The target is a winged helix-turn-helix domain-containing protein from Pseudomonas sp. C2B4, or possibly one domain of it: MTNFAEIPLQYPQCWRLDISNRILFDGVNQIHLTSIESVIVKSMLLKEDRVISKAELISSIGRDPDLYRGLQMSLSRLQIKFKKNAGGSHLFRTVRNRGYCLTQTIHINGGAISGGA

The starting design is an 89-residue minibinder: DEKELTKLYKKIMALDKEMFKAEVNVKDPKEKLKIISEKLKEAKKYYKEFKKVAKDGGFNSKKVKQAIIDIKDVLNEYSELEERLKKQQ

This is the structural model for those sequences.
């Protein structure tokens, strides 16, 4: 008697972030990221506990947290672009009272090591 | 004069919204490129006016400098999209 395969109700896709070209891809889909969006994704990915605050994100994109008002729009647009290309899946979620975290598995593409000779 | 800067800023941000809608909703790459190029050209025109009004009126507050950064971000983002779409033609 063979085991029944367990089918997950929801399975996060495995994505690769190409920092140089600012592309997020999973082998089928490619999502172009703006400069700001690329920094947002990278910052969420590299945060030690994977939760990054609003102020930390604003600082990461090189803006003053006291003056910059565009983060919510950038996050909303990034999520919309991702959902359109990933079958409605979310790229990140809000963590109440803490900030944001990724809800997808993302690996940074290994860059070629320069100076191989 | 400060009211004119706000008016121009709002026009650019409205074009930003239109370009985003085209980016995500327009399926035909040729139609998408046409919309993006047209709106980007308008946004660049309003930005030139924004800079002139700011210079002529001596408006250089932190708020105005941040608005310029916001506008440049819009222009750069959609210039990159325009170039990508042109390569796909």
């Amino acid at each position: 008697m063979t085991n029944f395969a367990e089918i997950p109700l929801q399975y996060p896709q495995c994505w690769r972030l190409d920092i140089s070209n600012r592309i997020l891809f999973d082998g089928v889909n490619q999502i172009h990221l703006t400069s700001i969006e690329s920094v947002i994704v990278k910052s969420m990915l590299l945060k030690e506990d994977r939760v990054i605050s609003k102020a930390e994100l604003i600082s990461s994109i090189g803006r003053d947290p006291d003056l910059y008002r565009g983060l919510q729009m950038s996050l909303s647009r990034l999520q919309i672009k991702f959902k359109k290309n990933a079958g409605g899946s979310h790229l990140f979620r809000t963590v109440r009272n803490r900030g944001y975290c990724l809800t997808q598995t993302i690996h940074i593409n290994g860059g070629a090591i320069s100076g191989g000779a | 004069d400060e009211k004119e800067l706000t008016k121009l800023y709002k026009k650019i941000m409205a074009l930003d919204k239109e370009m985003f809608k085209a980016e995500v909703n327009v399926k035909d790459p040729k139609e998408k490129l046409k919309i993006i190029s047209e709106k980007l050209k308008e946004a660049k025109k309003y930005y030139k006016e924004f800079k002139k009004v700011a210079k002529d009126g001596g408006f250089n507050s932190k708020k105005v400098k941040q608005a310029i950064i916001d506008i440049k971000d819009v222009l750069n983002e959609y210039s990159e999209l325009e170039e990508r779409l042109k390569k796909q033609q």

The target's site includes Ser35, Ile36, Arg77, Ile80, Lys81 and Lys84 on helices, Arg22, Ile23, Gln30 and His32 on strands, and Thr34, Arg63, Leu67, Tyr68 and Arg69 in loops. The binder meets it with helices 1 and 3, and every swap is in the binder. All structures and binding changes here are computed, not measured.

In helix 3, Asp73 packs on target Ile36 and forms a salt bridge with target Arg63, while Arg84 packs on and hydrogen-bonds to target His32. Does Asp73Trp + Arg84Gln favour or disfavour binding?

It is predicted to disfavour binding. Trp73 contacts target Ile36 and Tyr68, and Gln84 hydrogen-bonds to the target backbone at Leu33. The lost salt bridge may matter, as may binder Glu23 and Glu77 now lying near the like-charged target Glu37.

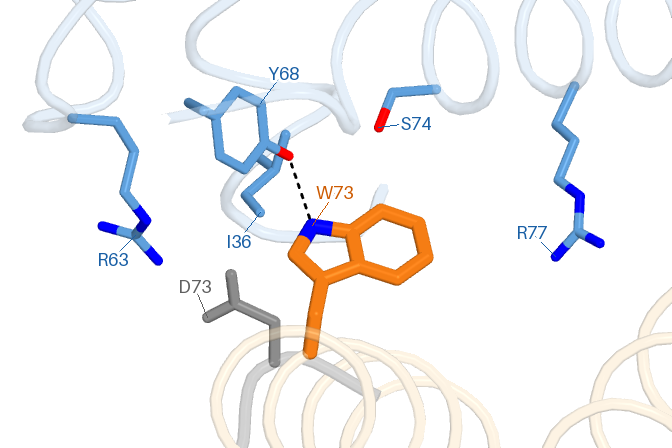
Asp73Trp beside target Ile36, Arg63 and Tyr68, with the old side chain gray, the new one orange and target residues blue. Each close-up shows one of several predicted models, with close polar atoms joined by dashes; the description keeps to bonds found in a majority of the models.

Glu23, in helix 1, pairs with target Lys81, and Arg84 hydrogen-bonds to target His32. Does the Glu23Trp + Arg84Leu variant gain or lose affinity?

It loses predicted affinity. Both new side chains pack on the old partners, but packing apparently cannot replace the salt bridge and hydrogen bond together.

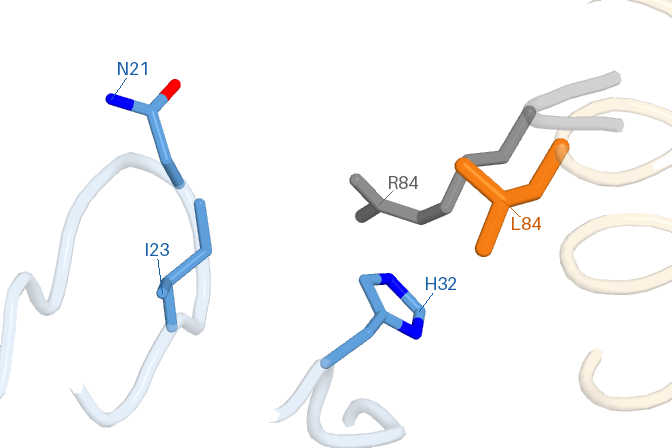
Arg84Leu beside target Asn21, Ile23 and His32.

Along helix 3, Glu77 rests on target Thr34, Leu81 has no steady partner and Arg84 meets target His32. Does Glu77Asp + Leu81Asp + Arg84Tyr bind less well than the starting design?

Yes, less well in the model. Asp77, Asp81 and Tyr84 hydrogen-bond to target Thr34, His32 and Gln30 respectively, so the contacts do not explain the loss.

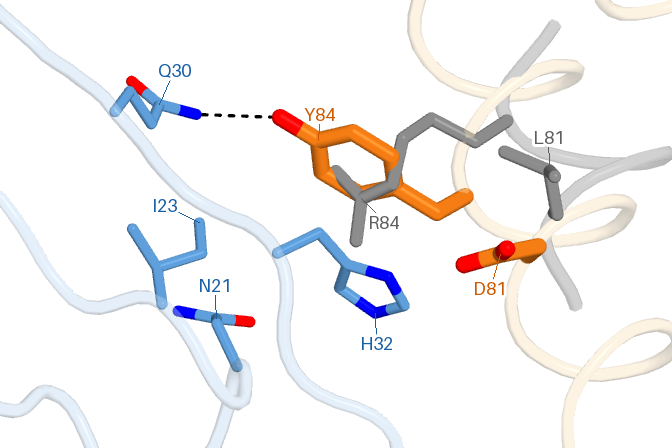
Arg84Tyr and Leu81Asp near target Ile23, Gln30 and His32.

Phe20, in helix 1, lies against target Arg77, Ile80 and Lys81, and Asp73 pairs with target Arg63. Does Phe20Leu + Asp73Ala improve binding?

No, predicted binding is far worse, with no reliable placement of the binder. Removing an aromatic face from one helix and a charge from the other probably weakens both footholds.

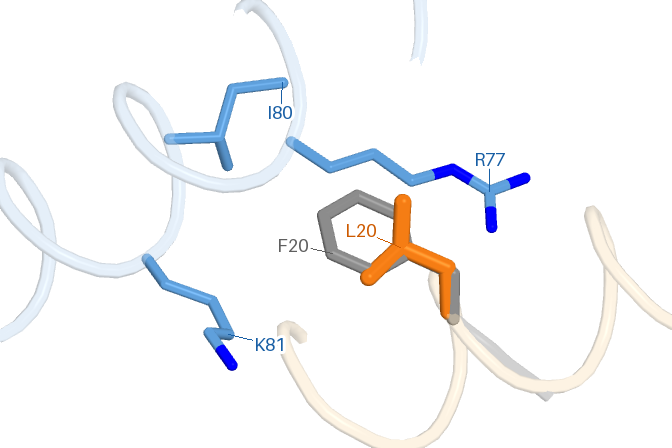
Phe20Leu near target Arg77, Ile80 and Lys81, overlaid on the earlier pose.

Ile69, in helix 3, packs on target Arg63, and Glu77 on target Thr34. Is Ile69Ala + Glu77Asp favourable for binding?

The prediction is favourable, and this becomes the best design so far. Ala69 only grazes target Arg63, which now pairs with binder Asp70. The shorter Asp77 keeps its contact and pairs with target Arg22. These new salt bridges plausibly explain the gain.

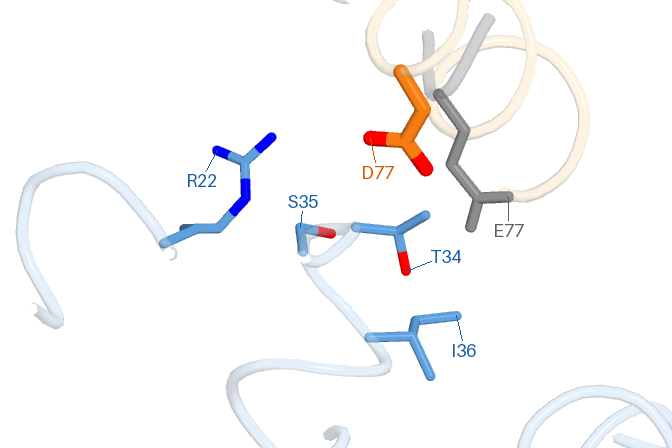
Glu77Asp beside target Arg22, Thr34 and Ser35.

In this new design, Leu81 still lacks a steady partner and Arg84 packs on target His32. Is affinity gained or lost with Leu81Asp + Arg84Tyr?

A great deal is lost in the prediction. The binder docks differently, with Asp81 paired to target Arg63 and Tyr84 against target Arg63, Leu67 and Tyr68. The added acid may draw the helix into a poorer arrangement.

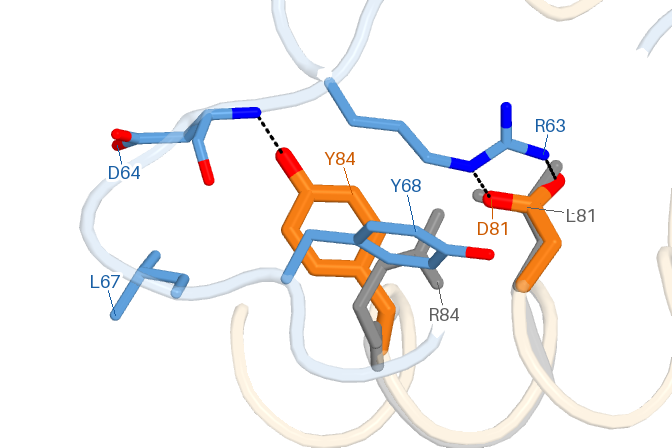
Arg84Tyr and Leu81Asp near target Arg63, Leu67 and Tyr68, with the old binder overlaid on the new pose.

Lys63, in helix 3, brushes target Leu67, while Asp77 contacts target Arg22 and Thr34. Does Lys63Glu + Asp77Ile bind less well than the best design so far?

Yes, far less well by the calculation, which finds no convincing complex. Isoleucine cannot pair with arginine, a likely cost, though the charge reversal may contribute.

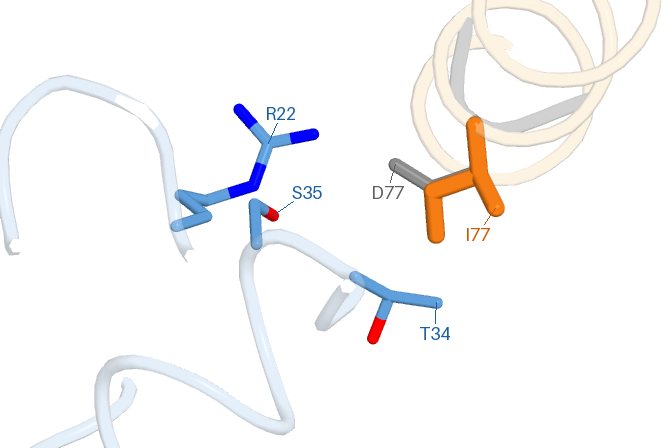
Asp77Ile near target Arg22, Thr34 and Ser35, overlaid on the earlier pose.

Glu23 and Asp77 form salt bridges with target Lys81 and Arg22 respectively. Does Glu23Ala + Asp77Asn improve binding?

No, modelled binding falls sharply and the pose is uncertain. Asparagine keeps aspartate's shape without its charge, so the variant probably suffers from losing two acids at a basic site.

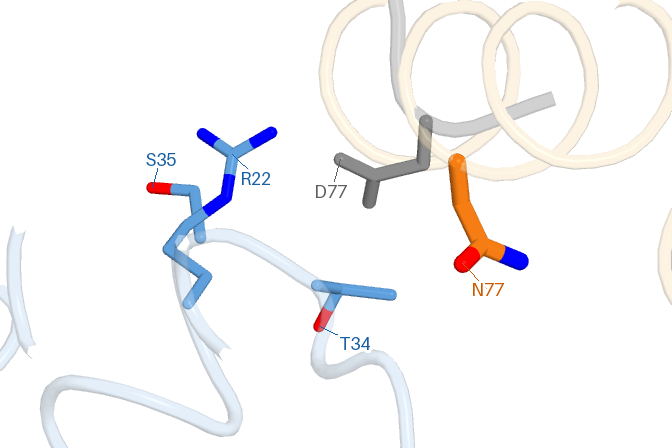
Asp77Asn beside target Arg22, Thr34 and Ser35.

In helix 1, Lys17 skims target Arg77 and Asn25 hydrogen-bonds to target Lys84; in helix 3, Asp70 pairs with target Arg63. Does Lys17Glu + Asn25Met + Asp70Asn favour or disfavour binding?

The model strongly disfavours it and cannot place the binder confidently. The lost salt bridge is one suspect, but the three swaps cannot be separated.

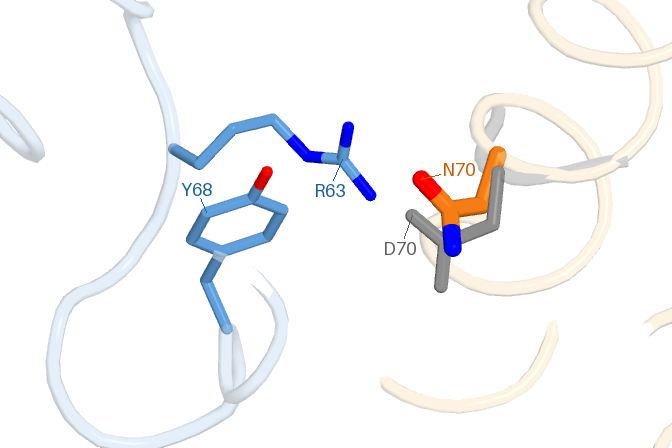
Asp70Asn near target Arg63 and Tyr68, overlaid on the earlier pose.

Glu23 and Asn25 engage target Lys81 and Lys84 respectively. Does the Glu23Asp + Asn25Phe variant gain or lose affinity?

Neither; predicted affinity is about the same, and the swaps are not kept. Asp23 hardly reaches target Lys81, and Phe25 only grazes target Ile80 and Lys84. The old bonds may be modest contributors, or a new hydrogen bond from binder Asp77 to target Ser35 may compensate.

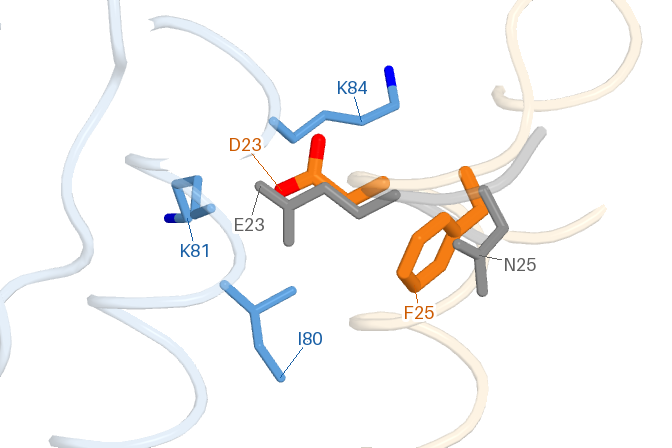
Asn25Phe and Glu23Asp near target Ile80, Lys81 and Lys84.

In helix 3, Lys62 contacts target Asp64 and Leu67, Asp73 pairs with target Arg63, and Arg84 rests on target His32. Does Lys62Tyr + Asp73Tyr + Arg84Tyr bind less well than the best design so far?

No, it is expected to bind better, and all three swaps carry forward. The pose shifts, and binder Asp70 loses its salt bridge. Tyr62 packs on target Leu67, Tyr73 on target Arg63 and Tyr68, and Tyr84 on target Ile23 and His32. Each also makes a hydrogen bond, to the target's Asp66 backbone, Asp64 backbone and Gln30 respectively. Combining a ring with a polar tip may suit these mixed surfaces, though no single tyrosine can be credited.

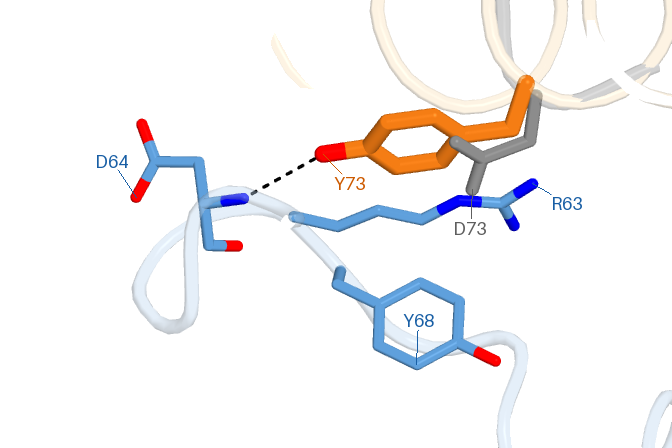
Asp73Tyr near target Arg63, Asp64 and Tyr68, with the old binder overlaid on the new pose.

In helix 1, Asp16 pairs with target Arg77, and Phe20 covers that arginine and target Ile80. Binder Asp77 now contacts target Thr34 and Arg63. Does Asp16Gly + Phe20Leu + Asp77Ser improve binding?

No, computed binding is much worse, with no dependable pose. Two charges and a ring disappear, and glycine may also loosen the helix.

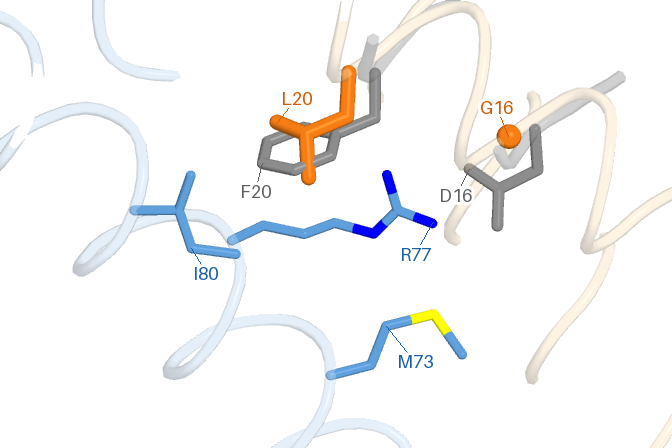
Phe20Leu and Asp16Gly near target Met73, Arg77 and Ile80.

Val24, in helix 1, packs on target Lys81, and Leu81 now packs on target His32. Does Val24Gln + Leu81Asp favour or disfavour binding?

It heavily disfavours predicted binding. The binder adopts a different pose, leaving Gln24 without a steady partner and Asp81 again paired with target Arg63. This repeat suggests that an acid at binder position 81 encourages a competing, poorer fit.

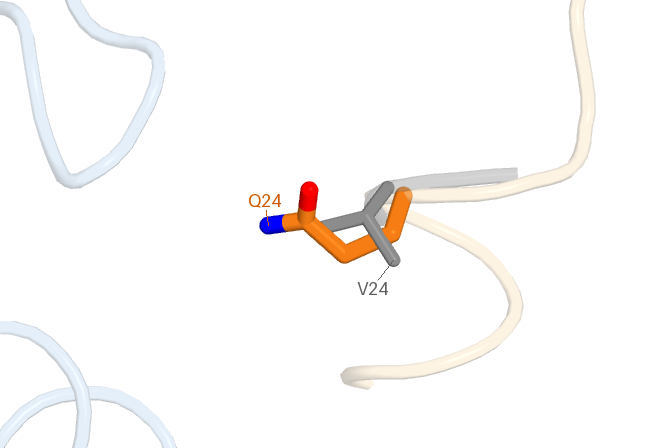
Val24Gln, with the old binder overlaid on the new pose and no target residue close enough to draw.

Phe20 sits on target Arg77 and Ile80, Tyr73 on target Arg63 and Tyr68, and Asp77 contacts target Thr34 and Arg63. Is affinity gained or lost with Phe20Tyr + Tyr73Asp + Asp77Leu?

The predicted loss is large, and the docking is unresolved. Aspartate at binder position 73 was tolerated earlier, so the added hydroxyl at 20 or the missing acid at 77 seems the likelier cause.

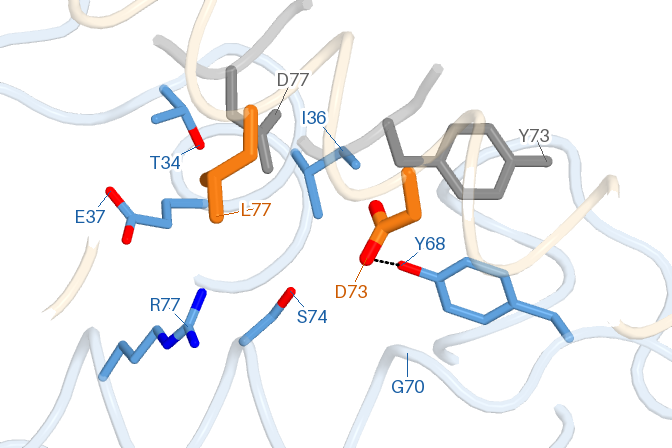
Tyr73Asp and Asp77Leu near target Thr34, Ile36 and Tyr68.

Asp16 pairs with target Arg77, Tyr78 in helix 3 hydrogen-bonds to the same arginine, and Leu81 rests on target His32. Does Asp16Glu + Tyr78Trp + Leu81Asn bind less well than the best design so far?

Yes, the model has it binding far less well, without a trustworthy pose. A longer acid and a bulkier ring may disturb the fit around the arginine, while asparagine gives up leucine's nonpolar surface.

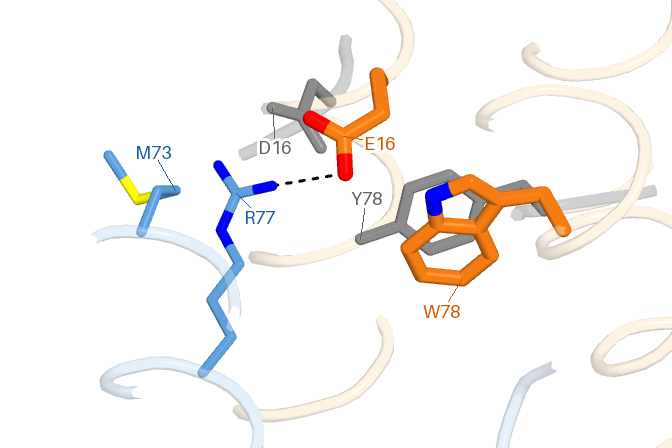
Asp16Glu and Tyr78Trp near target Met73 and Arg77.

Ala69 touches target Leu67, while Tyr73 packs on target Arg63 and Tyr68 and hydrogen-bonds to the target backbone. Does Ala69Ile + Tyr73Asp improve binding?

Yes, predicted binding improves, and both returns to the starting residues are kept. Ile69 packs on target Tyr68. Asp73 hydrogen-bonds to that tyrosine and takes over the salt bridge to target Arg63 from binder Asp77. The earlier gain therefore probably did not depend on Tyr73.

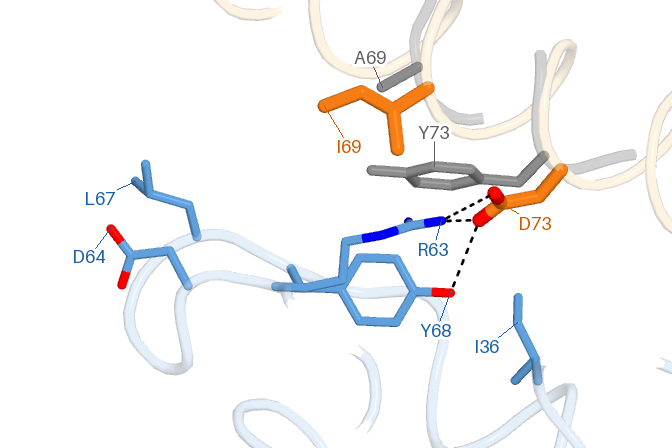
Tyr73Asp and Ala69Ile near target Arg63, Leu67 and Tyr68.

That variant is the best overall, with a confidently modelled interface and far better predicted binding than the start. It differs from the start by Lys62Tyr + Glu77Asp + Arg84Tyr: DEKELTKLYKKIMALDKEMFKAEVNVKDPKEKLKIISEKLKEAKKYYKEFKKVAKDGGFNSYKVKQAIIDIKDVLNDYSELEEYLKKQQ

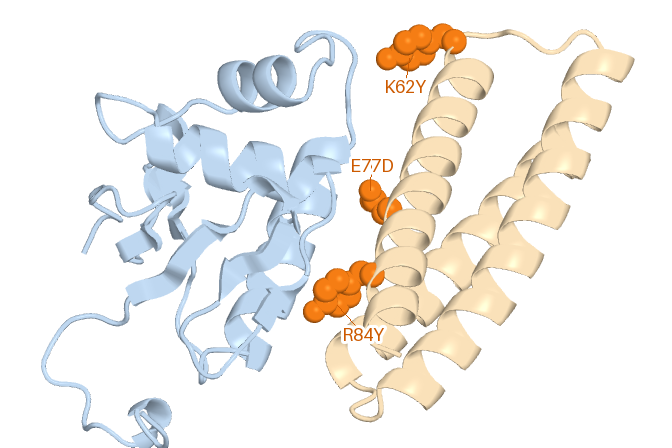
The final complex, with the target pale blue, the binder pale orange and side chains that differ from the start as orange spheres.

What does this target want from a binder?

The predictions favour well-placed acids for its basic residues, flanked by aromatic and nonpolar packing. On helix 1, they favour Asp16 and Phe20 against target Arg77, with the ring also covering target Ile80. Glu23 and Asn25 engage the target's lysines but appear more negotiable.

On helix 3, they favour Tyr62, Gln66 and Ile69 along the target's Leu67 to Arg69 loop, Asp73 at target Arg63 and Tyr68, and Asp77 at target Thr34. Farther along, binder Glu80 meets target Arg22 and Ser35, while Leu81 and Tyr84 cover target His32, with the tyrosine's hydroxyl able to reach target Gln30.

The predictions argue against replacing binder Phe20, removing the charge at binder position 77 or putting a small polar residue at binder position 81, although each was tried only alongside other swaps. Even at this basic site, an extra acid can accompany a poorer pose.